# Mutations in a minibinder directed at TsaE

The target was the bacterial tRNA threonylcarbamoyladenosine biosynthesis protein TsaE.

Target sequence: MVLISKSPEDTIKIGRKFAHILFPNAIVALVGSLGSGKTVFVKGICQGLGITQEVTSPSFALMNVYQNHIVVFHFDFFRLNSLKEIADLGIEEFLFANGISVIEWAEKAKSFLGNDCIWVTIERLPEMEETSKENWRRIKIEGLPEHLKTRFEN

Starting minibinder sequence: SRRERLRRLLAEIFDALDRGDTDAAVEILNAKTRFQVELNEDGTITVYRPPPSDINSDPDNGDDFAFVLLAFVIYFSFARRRRRRRRR

In silico complex, binder last:
């Protein structure tokens, strides 16, 4: 499915709504260039899950962990050196710990993650000389089971 | 008895958490695993990658460290919720 966001606040709202259809062990794989709004979308997800902690990009860390009634593992794979590192660090233990995993720069591990996760691509609309649309984003959601897609679109 | 050593390590961490000494719990975690963990004031846990040499120094230890860290996260989350409920 494809959604249009017109502001960072709109991206947060979409993320909040998206959080309502997530489930234990859901893996949200985020794709987008620097500044596309991946972390803003994670803020929305966390708000929808009732997380009150400050959501920031893990950047140079492996992950940030937020917790309330559910645990959110917020990974950043930007500095992932190889797929072997995922196994060596035991990252699968976190992915299947009945929390929710949100992974920035997930394309770095696409062959490991495969089709069993939800892929969210956030991209700027083509720069068309319209400065009033500089905050606009296209949010593409793939790999969402049909019954959850129906609930989200409701 | 690798499993027994991990259980003893977790018992030390959980004892610190039960007495509210989160700094001690994090210090034990960072001294005994390859991960470097920071606990922020809002309860966010930041986990840094270990240096590559530490990753390869002990076979099968990546799963052990992830297991200990995950157990810390779950137990910390439980302890944090109990304290917030008591204060409300």
């Amino acid at each position: 499915m494809v959604l249009i966001s017109k502001s960072p606040e709109d991206t947060i709202k979409i993320g909040r709504k998206f959080a309502h259809i997530l489930f234990p062990n859901a893996i949200v794989a985020l794709v987008g260039s620097l500044g596309s709004g991946k972390t803003v979308f994670v803020k929305g997800i966390c708000q929808g899950l009732g997380i009150t902690q400050e959501v920031t990009s893990p950047s140079f860390a492996l992950m940030n962990v937020y917790q309330n009634h559910i645990v959110v593992f917020h990974f950043d794979f930007f500095r992932l050196n190889s797929l072997k590192e995922i196994a060596d660090l035991g990252i699968e233990e976190f992915l299947f710990a009945n929390g929710i995993s949100v992974i920035e720069w997930a394309e770095k591990a696409k062959s490991f993650l495969g089709n069993d996760c939800i892929w969210v691509t956030i991209e700027r609309l083509p720069e068309m000389e319209e400065t009033s649309k500089e905050n606009w984003r296209r949010i593409k959601i793939e790999g969402l089971p049909e019954h959850l897609k129906t609930r989200f679109e409701n | 008895s690798r499993r027994e050593r991990l259980r003893r390590l977790l018992a030390e961490i959980f004892d610190a958490l039960d007495r509210g000494d989160t700094d001690a719990a994090v210090e034990i975690l960072n001294a005994k695993t390859r991960f470097q963990v920071e606990l922020n004031e809002d309860g966010t846990i930041t986990v840094y990658r270990p240096p590559p040499s530490d990753i390869n120094s002990d076979p099968d230890n990546g799963d052990d460290f992830a297991f200990v860290l995950l157990a810390f996260v779950i137990y910390f989350s439980f302890a944090r919720r109990r304290r917030r409920r008591r204060r409300r």

All structures and mutational effects were computed, and none was measured experimentally.

## R49M + D63E + R84Y

For R49M + D63E + R84Y, the predicted binding verdict was neutral. Binder loop residue 49 exchanged a salt bridge to target E85 and contacts with R79 for packing against L89. Binder E63 only grazed the target, and Y84 made no lasting contact. The starting design remained the current lead.

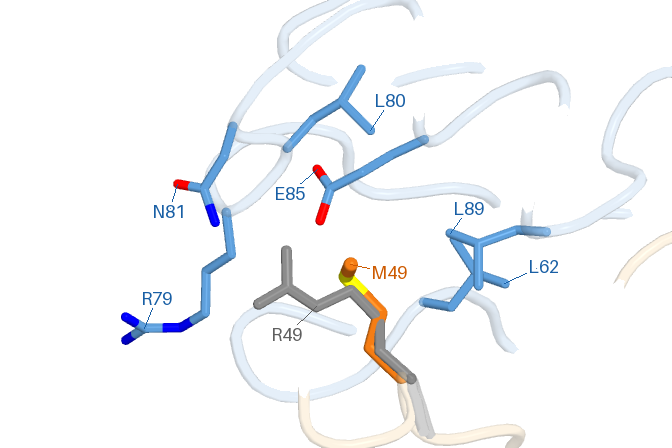
R49M is shown with target L62, R79, E85 and L89 (old side chain gray, new orange, target blue). Throughout, dashed lines are the polar contacts of just the one model drawn; some don't hold up in repeat predictions, and the text doesn't count them.

## I55N + V73I

The I55N + V73I mutant was predicted to bind more strongly and became the current lead. Binder loop residue 55 left target D88 and L89, while helix residue 73 kept target V65 but lost V71. These losses did not explain the gain.

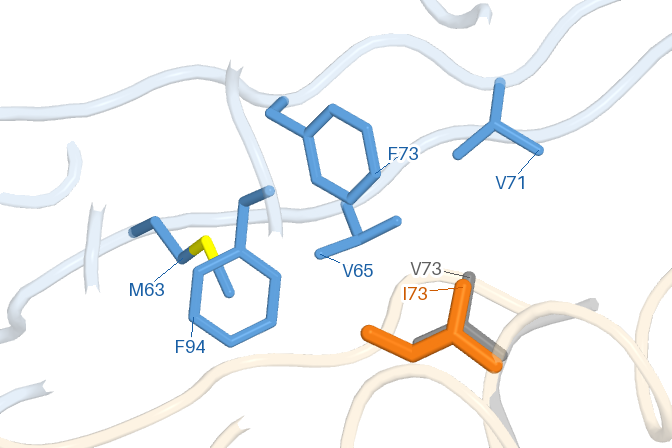
V73I is shown with target V65, V71 and F73.

## G62L + F67S

The computed effect of G62L + F67S on binding was unfavorable, and both were dropped. The binder shifted: position 62 lost its light contact with target D88, L89 and G90, while S67 settled against target G90, E93 and F94. Leucine may have been too bulky for the glycine site.

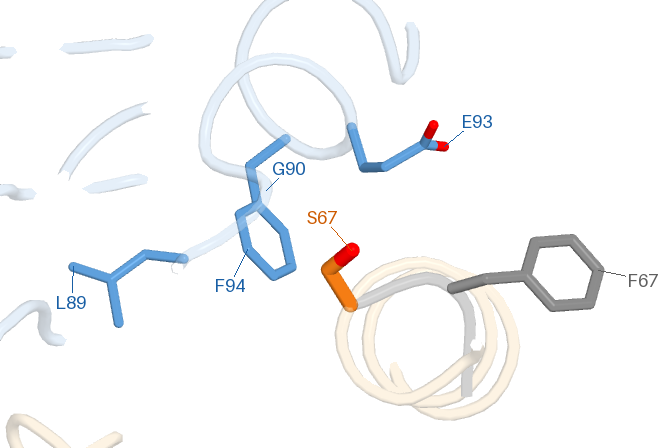
F67S is shown with target G90, E93 and F94.

## N40K + L70R + S77H

As far as predicted binding went, N40K + L70R + S77H was neutral and was not retained. Binder helix residue 70 traded packing against target F73 for a salt bridge to E93, possibly an even exchange. Binder H77 added target H69 and V71, while position 40 stayed out of contact.

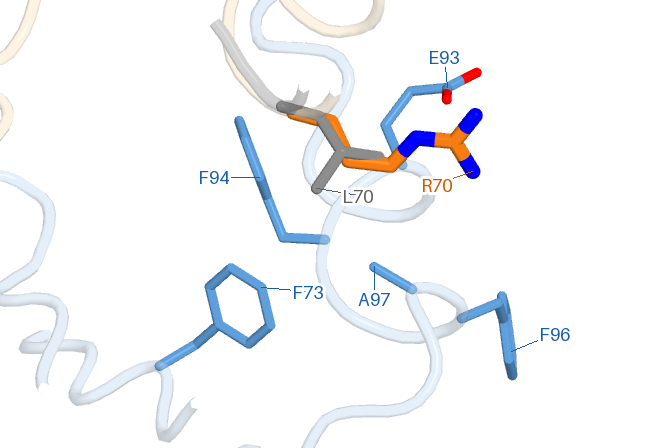
L70R is shown with target F73, E93, F94 and A97.

## F35L + R49K + A66Q

For F35L + R49K + A66Q, the modelled verdict was unfavorable, leaving the current lead unchanged. Binder residue 35 lost target L89, and K49 kept the bridge to target E85 but lost the bond to R79. Binder Q66 gained a hydrogen bond to the target L89 backbone, although its size may have crowded this helix site.

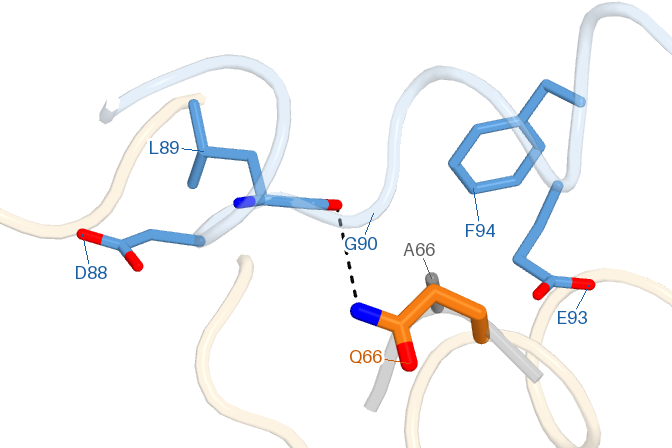
A66Q is shown with target L89, G90, E93 and F94.

## T44V + L70R

The T44V + L70R mutant was expected to bind about as strongly as the current lead and was set aside. Binder strand residue 44 kept target Y66 and exchanged N64 for Q53. Binder R70 again paired with target E93 at the expense of F73.

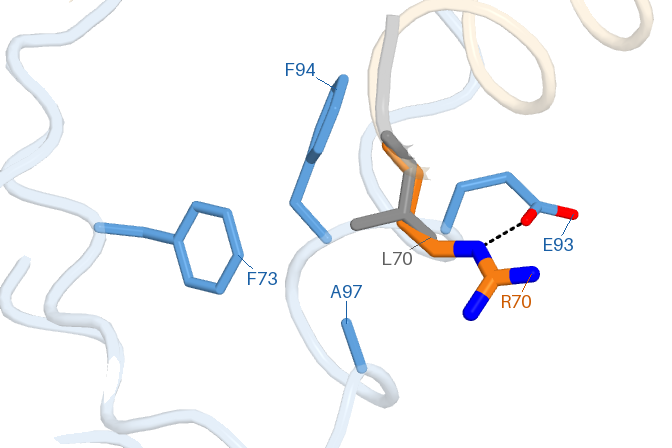
L70R is shown beside target F73, E93, F94 and A97.

## V47L + Y48F + L69N

The predicted effect of V47L + Y48F + L69N was unfavorable, and none was kept. Binder L47 preserved the strand pairing and reached target F94, while F48 still lay against target A61. Binder N69 nearly lost target F94, suggesting that a polar amide replaced leucine poorly beside this aromatic ring.

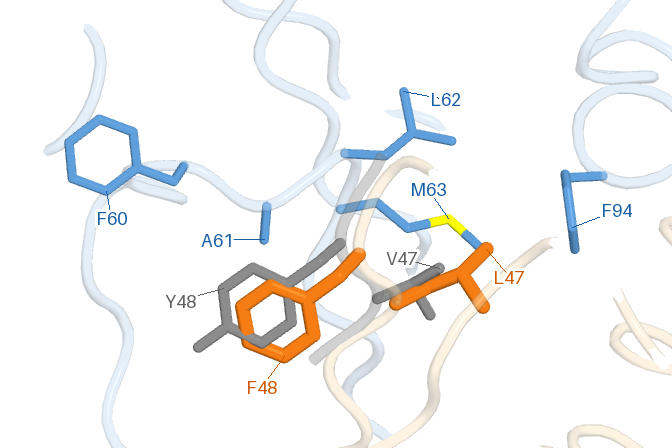
V47L + Y48F is shown with target A61, L62, M63 and F94.

## T44V + R49Y + D63R

For modelled binding, T44V + R49Y + D63R was beneficial, and this mutant became the current lead. Binder Y49 gave up the bridge to target E85 but packed against A61, L62, R79 and L89 and hydrogen-bonded to the D76 backbone. D63R replaced a like-charge approach to target E93 with a salt bridge. Binder V44 added target Q53, but its earlier neutral showing pointed to the other mutations as likelier contributors.

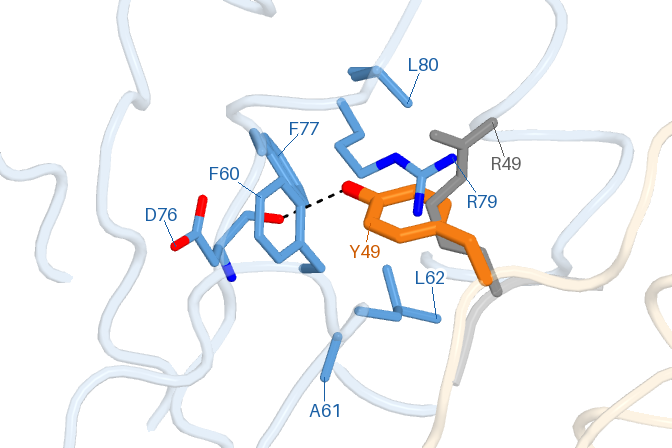
R49Y is shown with target A61, L62, D76 and R79.

## I74L + R81L

For I74L + R81L, the computed verdict was neutral, and neither was adopted. Binder L74 only brushed target V71. Binder residue 81 still packed against target N68 but lost its hydrogen bond, which therefore seemed dispensable.

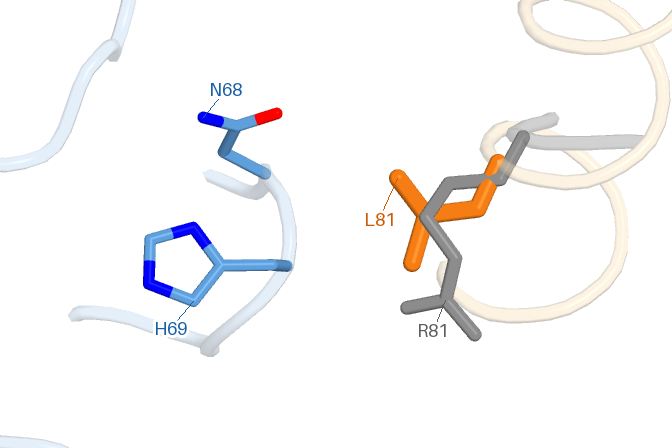
R81L is shown with target N68 and H69.

## A66M + L70R + I74L

The A66M + L70R + I74L mutant was predicted to bind less strongly and was discarded. Binder M66 added target L89, R70 bonded to target E93 but lost F73, and L74 made only glancing contacts. Because L70R and I74L had appeared in neutral mutants, bulk at position 66 was the likeliest cause.

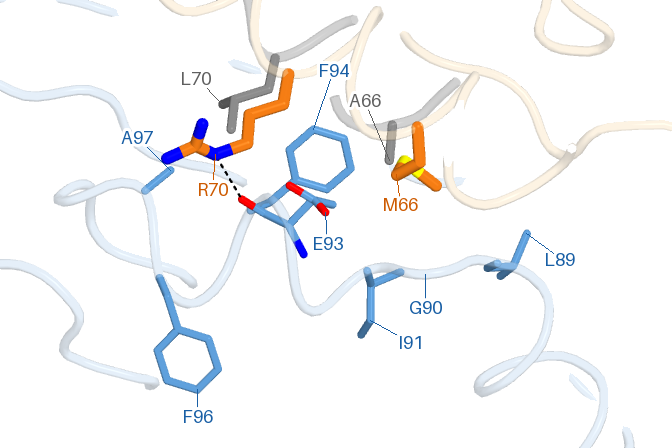
A66M + L70R is shown with target L89, G90, E93 and F94.

## Y49R + L70Y + R80F

The modelled effect of Y49R + L70Y + R80F was unfavorable, so the current lead stood. Binder R49 recovered the bridge to target E85 but lost A61, L62, D76 and L89, consistent with a preference for tyrosine. Binder Y70 also lost target F73, and F80 lost the hydrogen bond to target Q67, so the cause was not isolated.

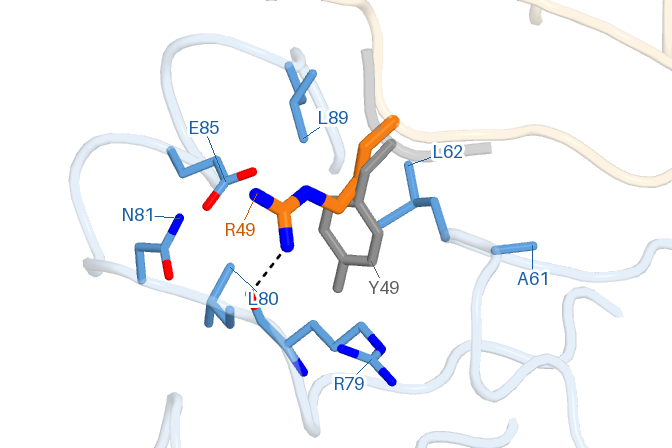
Y49R is shown with target A61, L62, R79, E85 and L89.

## R34I + F35W + P50T

In terms of predicted binding, R34I + F35W + P50T was neutral and went no further. Binder W35 spread across target L62, L89 and F94, while I34 remained marginal. The added packing may have offset position 50 losing target L89 and binder Y49 losing target A61 and D76.

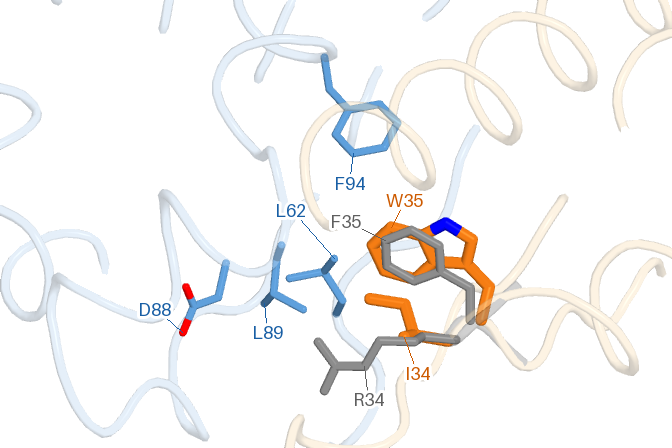
R34I + F35W is shown with target L62, D88, L89 and F94.

## V44Q + F67I + R80M

For V44Q + F67I + R80M, the predicted verdict was neutral, and the current lead was kept. Binder Q44 retained target N64 and Y66 but not Q53, and I67 packed against target E93. Binder residue 80 lost its hydrogen bond to target Q67, apparently at little cost.

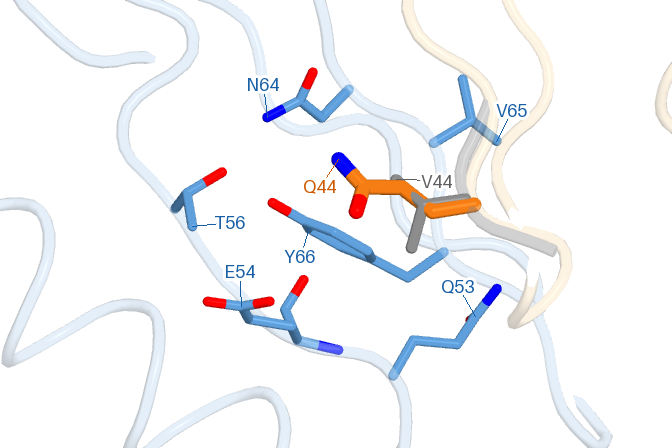
V44Q is shown with target Q53, N64 and Y66.

## L70R + S77H

The L70R + S77H mutant was expected to bind about as strongly as the current lead and was not carried forward. Binder R70 and H77 hydrogen-bonded to the target backbone at E93 and N68, respectively. Position 70 lost target F73, and binder R81 lost its bond to target N68, perhaps cancelling these gains.

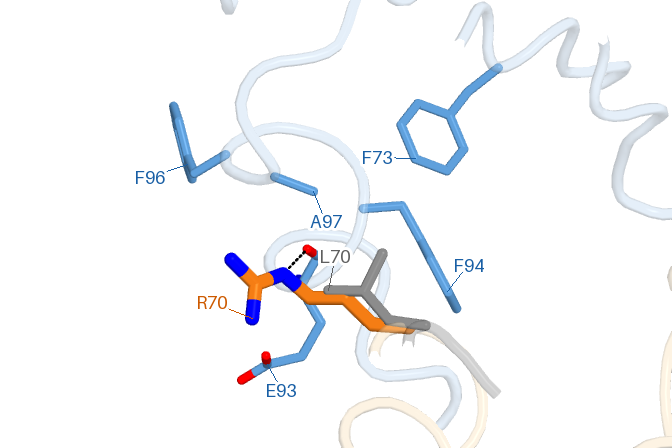
L70R is shown near target F73, E93, F94 and A97.

## I45R + P50A + F76V

The computed effect of I45R + P50A + F76V was strongly unfavorable, and the mutant was rejected. Binder R45 kept its backbone pairing with target V65 but lost the packing there, reaching toward E54 and T56. Neighboring binder D42 and G43 lost backbone hydrogen bonds, suggesting that the long, charged side chain disturbed the strand. Binder A50 and V76 also lost contact and may have contributed.

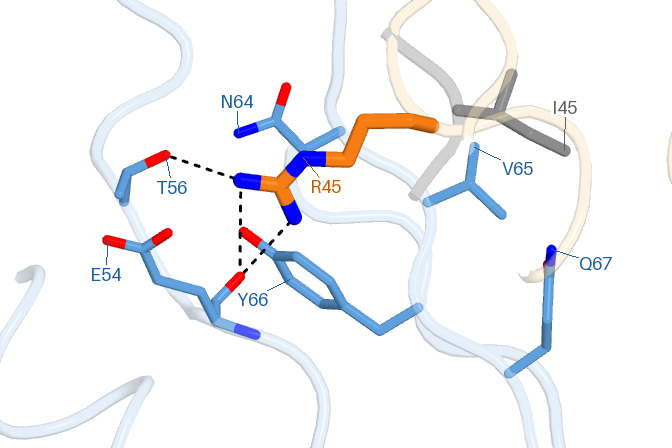
I45R is shown with target E54, T56, N64, V65 and Y66.

## A66M + S77H

As far as modelled binding went, A66M + S77H was detrimental and was dropped. Binder M66 gained target L89 but lost G90 and E93, and H77 only skimmed target Q67 and N68. S77H had been tolerated in other mutants, again implicating enlargement of binder A66.

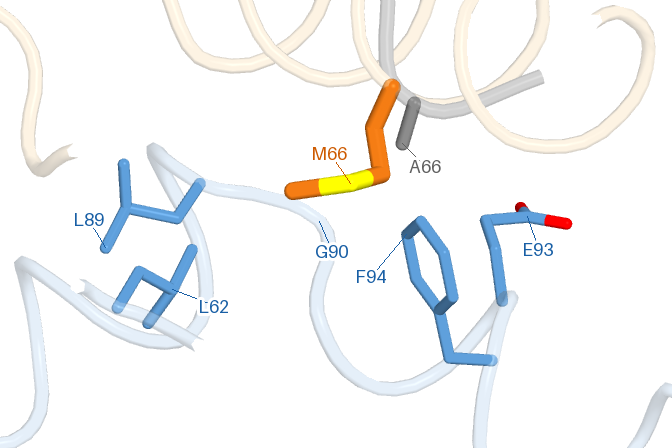
A66M is shown with target L89, G90, E93 and F94.

## F67S + I74L

For F67S + I74L, the computed verdict was neutral, and neither was retained. Binder residue 67 went from grazing target E93 to hydrogen-bonding with it, while L74 lightly touched target V71. This tolerance of serine suggested that G62L had driven the earlier decline.

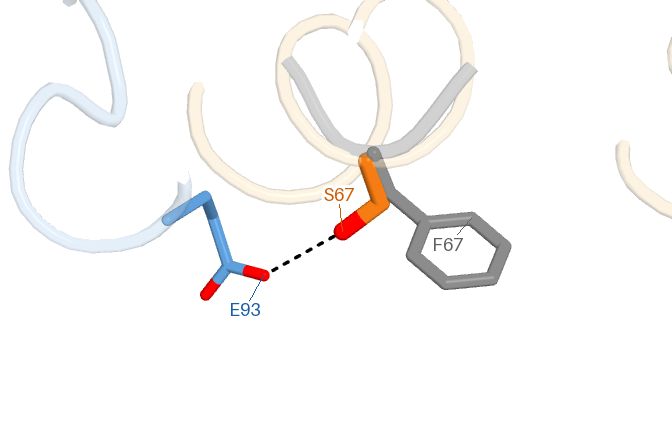
F67S is shown with target E93.

## S57A + F76L

The S57A + F76L mutant was predicted to bind about as strongly as the current lead and did not replace it. Both binder positions stayed peripheral, 57 near target K84 and D88 and 76 near target Q67, which plausibly explained their tolerance.

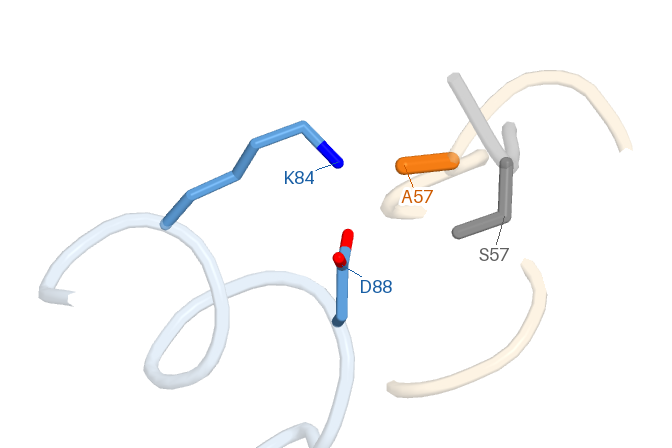
S57A is shown with target K84 and D88.

## I55N + V73I + T44V + R49Y + D63R

The best design overall carried these five mutations. Its interface was modelled with confidence, and it was predicted to bind better than the starting design.

Final sequence: SRRERLRRLLAEIFDALDRGDTDAAVEILNAKTRFQVELNEDGVITVYYPPPSDNNSDPDNGRDFAFVLLAFIIYFSFARRRRRRRRR

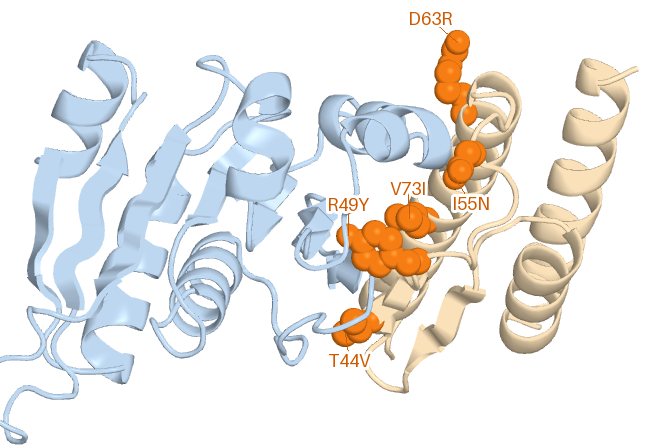
The final complex is shown with the target pale blue, the binder pale orange and the mutated side chains as orange spheres.

The predictions favored a binder strand paired with target L62, M63 and V65 through the backbones of I45 and V47, with a hydrophobic side chain at 45. Position 44 accepted threonine, valine or glutamine. In the following loop, tyrosine appeared best at 49, where it combined broad packing with a hydrogen bond.

On the binder helix, the favored arrangement was arginine at 63 opposite target E93, a small alanine at 66 against target G90, and aliphatic residues at 69, 70 and 73 over target F94, F73 and V65. Arginine was tolerated at 70, but its added polar contacts brought no evident gain.

The predictions argued against bulk at binder positions 62 and 66, a polar residue at 69 and, most strongly, arginine at 45. Each of these preferences was inferred from mutants carrying several changes together.